The target was the putative Se/S carrier protein-like domain-containing protein from Youngiibacter.

Target sequence: MEIYLITFKNTQDAMKAEAEYKSENVIFSVYPTPPMILGSCGLSLRLTDEEYFKKGKRLLEKISYKAVYRFTVNGIMKVEHENTL

Starting minibinder sequence: SPIIEAGMELVRGASPENILENILSLLYMMYKQGEPYTEERWREIMRIAERKGMRSAAKQRRLVRAMERYPGVSPEALRAARERLRELEAAQ

Folding the sequences together gives this model.
Amino acid sequence: MEIYLITFKNTQDAMKAEAEYKSENVIFSVYPTPPMILGSCGLSLRLTDEEYFKKGKRLLEKISYKAVYRFTVNGIMKVEHENTL
Amino acid sequence: SPIIEAGMELVRGASPENILENILSLLYMMYKQGEPYTEERWREIMRIAERKGMRSAAKQRRLVRAMERYPGVSPEALRAARERLRELEAAQ
């Protein structure tokens, strides 16, 4: 049910992240970035919650991303930010 | 394709700062979907880009280089994109 969307500042970062996630056999899709998510390029990675917590979250340290959003029936929530300490 | 239509809406709604990146993202999504990048699609996208102020030879060159890399870009679209690049280079 729940979807996690990894967003990027530019297309090059998105393509590098796609390659990294594919090499690690993460189940994901390339997805158009929703227009309400400002400051990101139009290319995002979409994962189920299961796949995000199994593999996707850990691999965030290997890529350049802008933010991660969780989509639920109740709305959208930013759950990761590149500068998180 | 719903994904390509969503990508077109991102191009239509792009800021002047984001228009090139949104076009590049759309081109990649069309490649992933196997959607041909036709001369008609090129004209629609470039009309939008021109209205948003994308008249830089440097930005047009980045677009041409991306079009050259992706299978599925029609020869007509690539030729038109290269012609626009030459026009921008001559003017700048």

All structures and binding effects described here came from computation rather than measurement.

## Variant 1: N22L

The substitution N22L, in the binder's second helix, came out far ahead in the prediction. Asparagine had only grazed target loop residues S40, C41 and G42, whereas leucine packed against target L38. Binder N18 and E21 also gained contact with target S40. A nonpolar partner for L38 probably helped seat the helix against this loop. The variant became the incumbent, the design on which further substitutions were made.

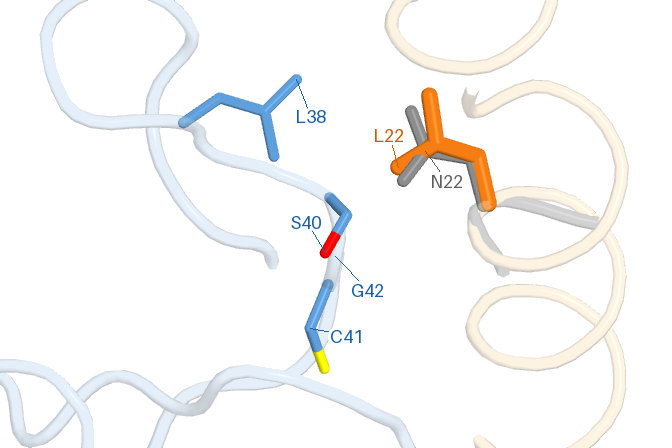
N22L near target L38, S40, C41 and G42, with the old side chain gray, the new one orange and target residues blue. In every panel, a dashed line is a polar contact in that particular model; the text counts only contacts that most of the models share.

## Variant 2: M29K

With M29K, also in helix 2, the binder was predicted to bind far worse. Methionine had rested on target P32 and L43, and the lysine variant could not be docked with confidence. Placing a charge against this nonpolar patch was probably costly. The incumbent stayed.

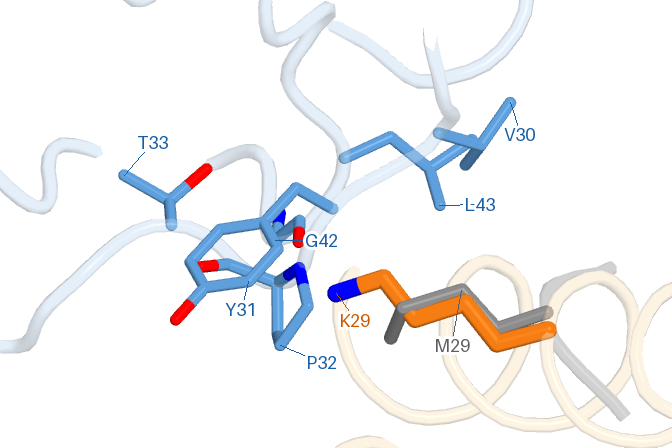
M29K overlaid on the incumbent's pose, near target V30, P32 and L43.

## Variant 3: L10A and K32R

Together, L10A in helix 1 and K32R in helix 2 were inferior by the score and were dropped. Leucine had packed on target P35, while alanine merely brushed target L38. Arginine, like lysine, formed a salt bridge with target E18 and lay near the positive target K22. Lost packing seemed the likelier cause, though neither substitution was tested alone.

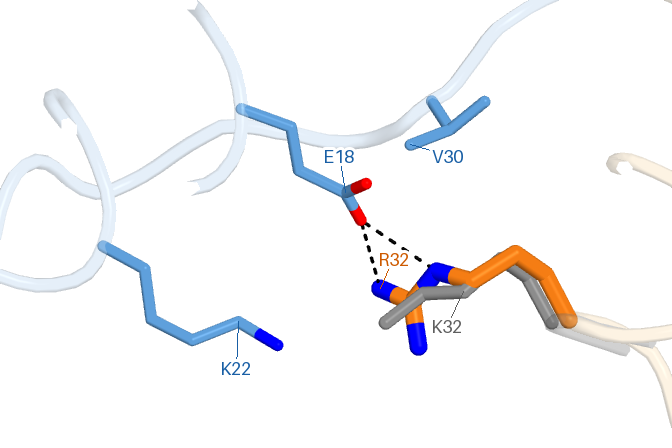
K32R beside target E18, K22 and V30.

## Variant 4: K32E

K32E was predicted to be severely damaging. No reliable complex emerged, and the incumbent was kept. Reversing the binder's charge here removed the partner of target E18 and would have set acid against acid. That apparently outweighed any relief from repulsion by target K22.

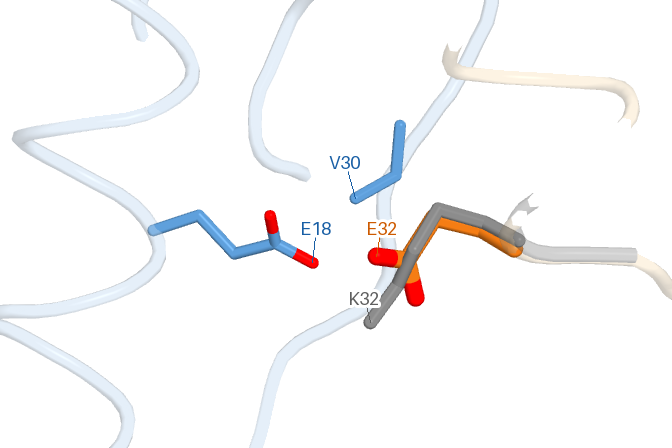
K32E placed on the incumbent's pose, with target E18 and V30.

## Variant 5: L22Y and S25G

The helix 2 pair L22Y and S25G fell far behind in the prediction and was discarded. Tyrosine lay against target C41 and G42 instead of L38, and binder N18 and E21 lost their packing on target S40. Serine had hydrogen-bonded to target T11 and the G42 backbone while packing on G42 and L43; glycine hardly reached T11 or L43. New contacts from binder L10 and L24 evidently did not compensate.

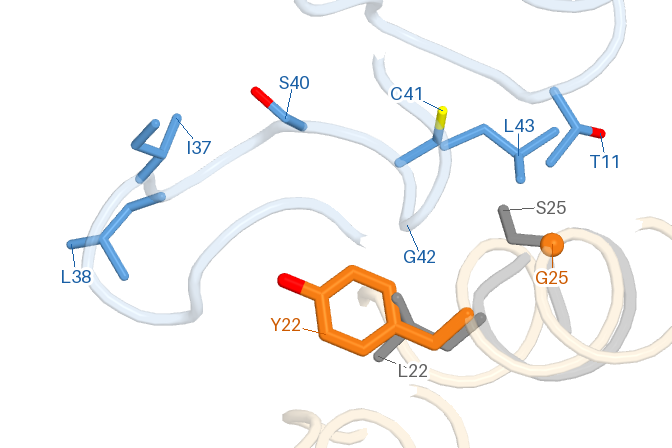
L22Y and S25G among target T11, L38, C41, G42 and L43.

## Variant 6: I3F and E21Q

Combining I3F in helix 1 with E21Q in helix 2 gave what was expected to be a much weaker binder. Isoleucine had packed on target P32. Glutamate had nestled against target N10, T11 and S40, hydrogen-bonding to the side chain and backbone of T11. The variant had no dependable pose, so the effects of added bulk and lost charge could not be separated. It was not kept.

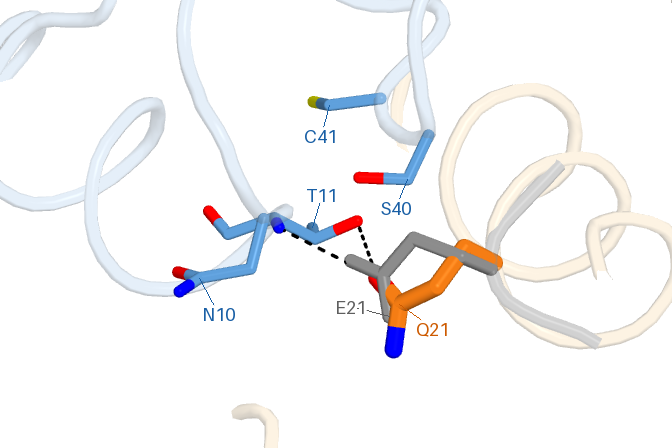
E21Q with target N10, T11, S40 and C41.

## Variant 7: I3R and M29Y

The variant carrying I3R and M29Y was far inferior by the score and was set aside. Both original residues had packed on target P32, with methionine also reaching L43. No convincing binding arrangement was found. A charged arginine and a rigid tyrosine may each have fitted this nonpolar surface poorly.

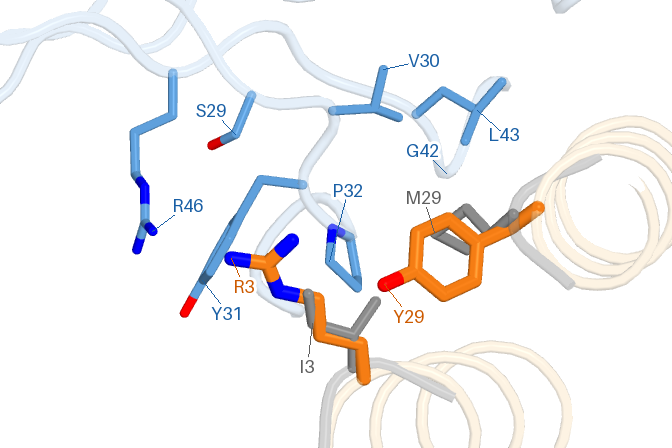
M29Y and I3R around target V30, Y31, P32 and L43.

## Variant 8: L10F and E21S

L10F with E21S was predicted to bind worse, leaving the incumbent in place. Phenylalanine spread across target P32, T33, P34 and P35, where leucine had packed only on P35. Serine gave up glutamate's hydrogen bonds to target T11 and bonded to the backbone of target S40 and G42 instead. Other contacts shifted, with binder I3 and A6 leaving target P32 and I3 moving to Y31. The broader aromatic contact thus came with a rearranged interface and no net benefit.

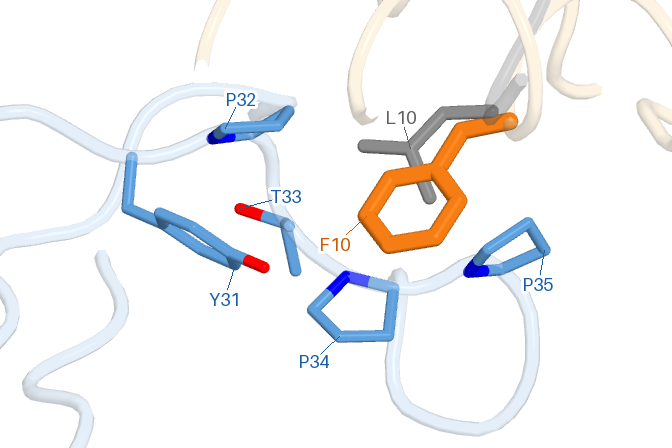
L10F along target Y31 to P35, with the incumbent superimposed on the variant's pose.

## Variant 9: Y28V and K32E

Pairing Y28V with K32E in helix 2 was predicted to be highly damaging, and the pair was rejected. Tyrosine had packed on target M15, E18 and L43 and hydrogen-bonded to E18, which valine could not do. The variant's placement was uncertain. Since K32E alone had already produced a similar result, this revealed little about valine itself.

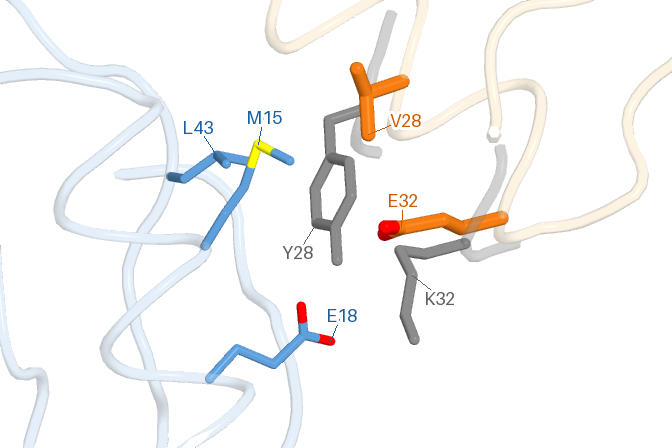
Y28V and K32E mapped onto the incumbent's pose, near target M15, E18 and L43.

## Variant 10: G7A and I45V

G7A in helix 1 and I45V in helix 3 came out ahead in the prediction, giving a new incumbent. Alanine, like glycine, only skimmed target P32, and neither residue at binder position 45 made lasting target contact. Binder M29, however, gained packing on target V30 and Y31. Alanine may have steadied its helix, or valine may have adjusted the fold, but the contacts did not show which mattered.

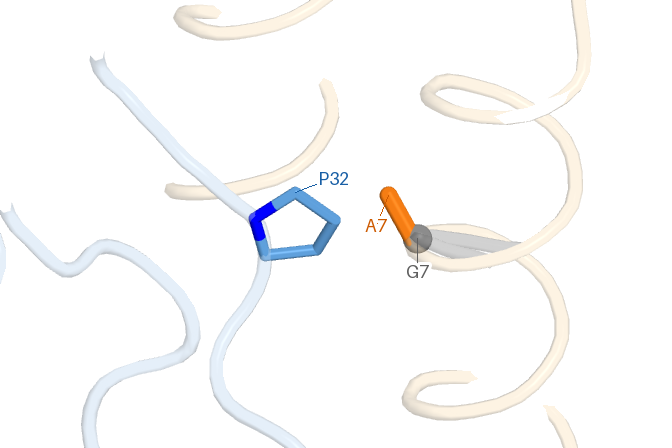
G7A next to target P32.

## Variant 11: E21D

On its own, E21D was predicted to bind much worse and was not adopted. Aspartate kept the charge but only grazed target T11 and S40, losing glutamate's hydrogen bonds to T11 and its packing on N10. The shorter side chain probably made it harder to reach T11 while preserving the rest of the interface.

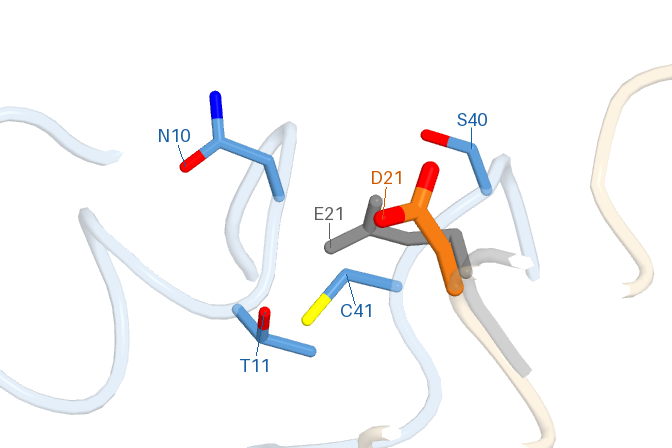
E21D facing target N10, T11 and S40.

## Variant 12: A6R and S25K

A6R in helix 1 plus S25K in helix 2 lagged far behind in the prediction, so the incumbent remained. Alanine had sat against target P32, and serine against target T11, G42 and L43. The variant yielded no trustworthy pose. Long, charged side chains may have crowded these close contacts, although either substitution could have been responsible.

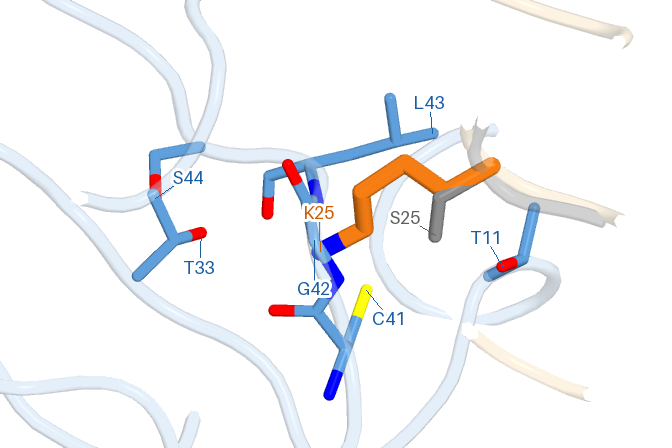
S25K superimposed on the incumbent's pose, among target T11, G42 and L43.

## Variant 13: E21A

The single substitution E21A was expected to make a far weaker binder and was dropped. Alanine could not replace glutamate's hydrogen bonds to target T11 and scarcely met S40. Binder S25 also lost its bond to T11, and binder M29 came off target L43, though binder L10 gained contact with target P32. These changes suggested that glutamate helped position the whole helix.

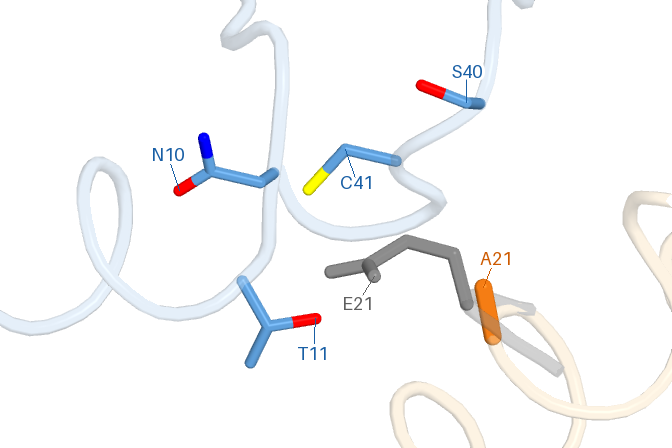
E21A near target N10, T11 and S40.

## Variant 14: S25N and Y28W

Introducing S25N and Y28W together gave a design far inferior by the score, and it was not retained. Its binding mode could not be assigned reliably. Serine had hydrogen-bonded to target T11 and G42, tyrosine to E18, and both had packed on L43. Enlarging residues on adjacent helical turns may have overfilled this shared surface.

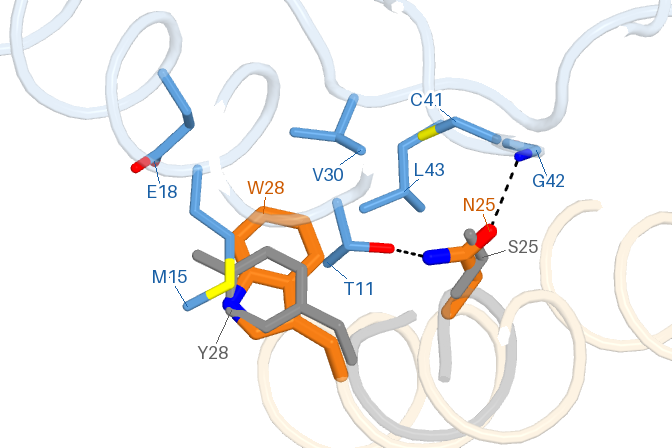
S25N and Y28W with target T11, M15, E18, G42 and L43.

## Variant 15: I3Y and E21H

I3Y with E21H was predicted to bind far worse and was also left behind. Without a credible pose, the fate of the original contacts with target P32 and T11 was unclear. Histidine would probably struggle to mimic glutamate's hydrogen bonding, but the tyrosine's share of the loss was unknown.

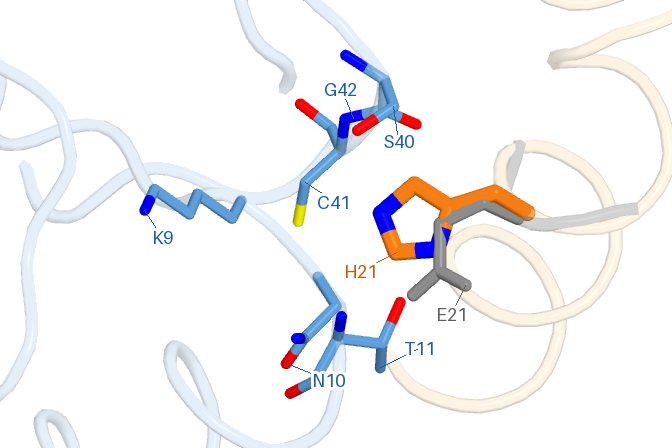
E21H laid over the incumbent's pose, near target N10, T11 and S40.

## Variant 16: I3M and Y37F

I3M, together with Y37F in a binder loop, was predicted to be advantageous, and both were carried into the new incumbent. Methionine kept isoleucine's contact with target P32 and added packing on Y31, plausibly because its flexible chain reached farther. Neither residue at binder position 37 touched the target consistently. The added packing offered an explanation, but an indirect effect of Y37F remained possible.

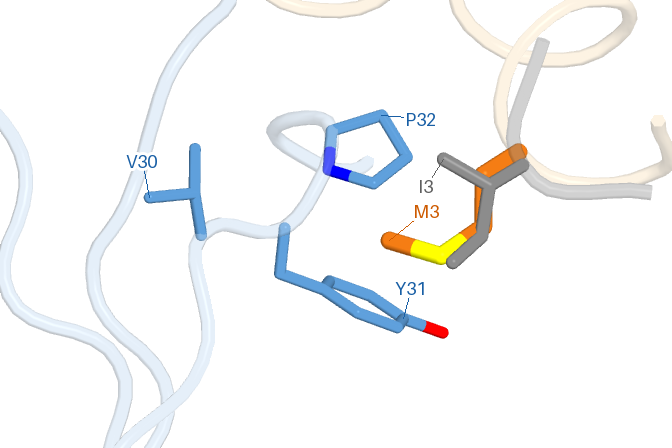
I3M against target V30, Y31 and P32.

## Variant 17: M3I and E35I

Reverting M3I while adding E35I in a binder loop came out far behind in the prediction, so neither was kept. Isoleucine at position 3 retained target P32 but lost Y31, and binder M29 lost target V30. Position 35 made no persistent target contact before or after. The result fitted a benefit from methionine, yet the drop was larger than the preceding gain, so E35I may also have hurt.

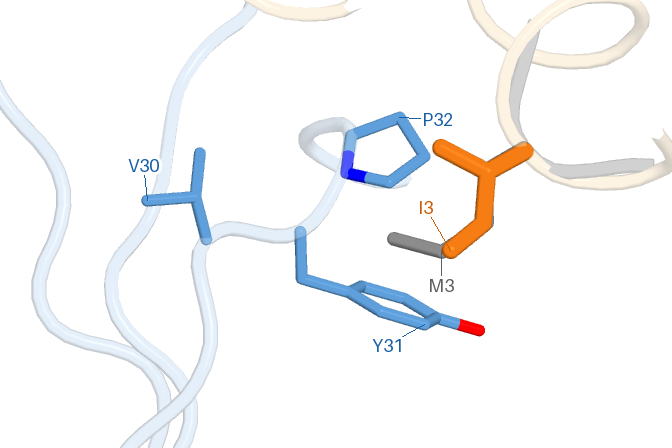
M3I beside target V30, Y31 and P32.

## Variant 18: L10K and E21D

A much weaker binder was expected from L10K with E21D, and the incumbent stood. Lysine left target P35 to pack on T33 and hydrogen-bond to the I37 backbone. This time aspartate did bond to target T11, but it lacked glutamate's packing on S40. Binder N18 lost its hydrogen bond to the target G39 backbone and its contact with S40, while binder L22 left target L38. Holding T11 was apparently insufficient when the grip on that loop loosened.

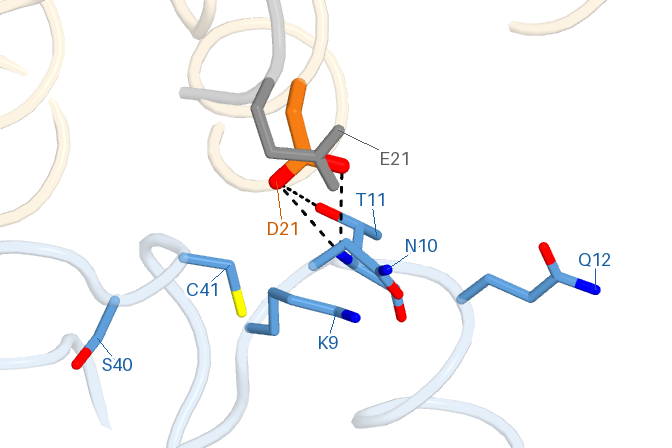
E21D among target K9, N10, T11 and S40.

## Variant 19: L22R and Y28W

L22R combined with Y28W was predicted to be very damaging and was not carried forward. Arginine traded leucine's packing on target L38 for a hydrogen bond to the S40 backbone. Tryptophan still packed on target M15 and L43 but lost tyrosine's packing and hydrogen bond with E18. Binder N18 and M29 also lost contact with target G39 and Y31, respectively. Additional contacts at target T11 did not appear to offset these losses.

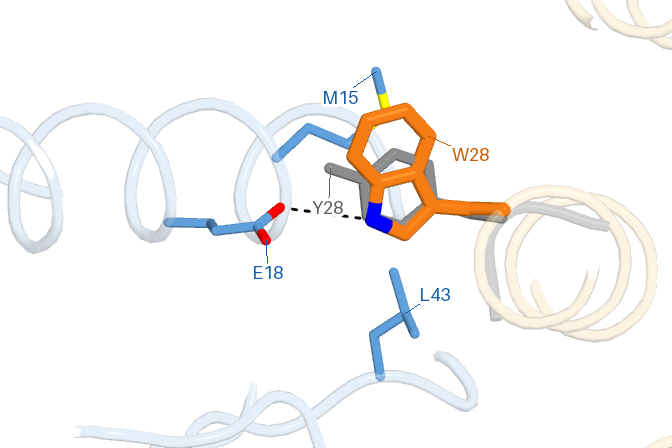
Y28W with target M15, E18 and L43.

## The resulting design

Variant 16 was the best design overall, carrying I3M, G7A, N22L, Y37F and I45V. It had a confidently modelled interface and was predicted to bind far better than the starting design.

Final sequence: SPMIEAAMELVRGASPENILELILSLLYMMYKQGEPFTEERWREVMRIAERKGMRSAAKQRRLVRAMERYPGVSPEALRAARERLRELEAAQ

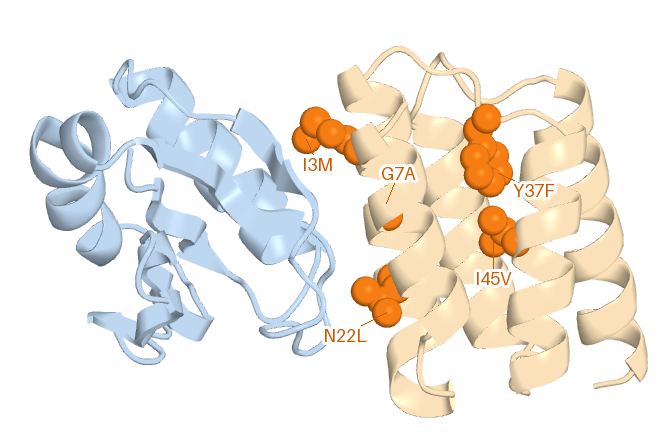
The final complex, with the target pale blue, the binder pale orange and side chains that differ from the start as orange spheres.

## What the predictions favored against this target

The predictions favored an interface carried mainly by binder helix 2, with nonpolar packing beside precisely placed polar groups. Leucine at binder position 22 met target L38 and gave the clearest gain from a single substitution. Methionine at 29 covered target V30, Y31, P32 and L43. From helix 1, M3, A6 and L10 extended the packing across target Y31, P32 and P35, though their individual contributions were not isolated.

Among polar contacts, the predictions favored glutamate at binder position 21, long enough to bond to target T11 while packing on S40, with binder N18 also holding the target's G39–S40 loop. A small serine at 25 bonded to target T11 and G42. Tyrosine at 28 and a positive side chain at 32 engaged target E18.

The clearest substitutions to avoid were lysine at binder position 29, glutamate at 32, and aspartate or alanine at 21. Replacing binder L22, S25 or Y28 was also disfavored, but only in paired substitutions. Throughout, the predictions favored adding packing while preserving existing polar contacts over trading one contact for another.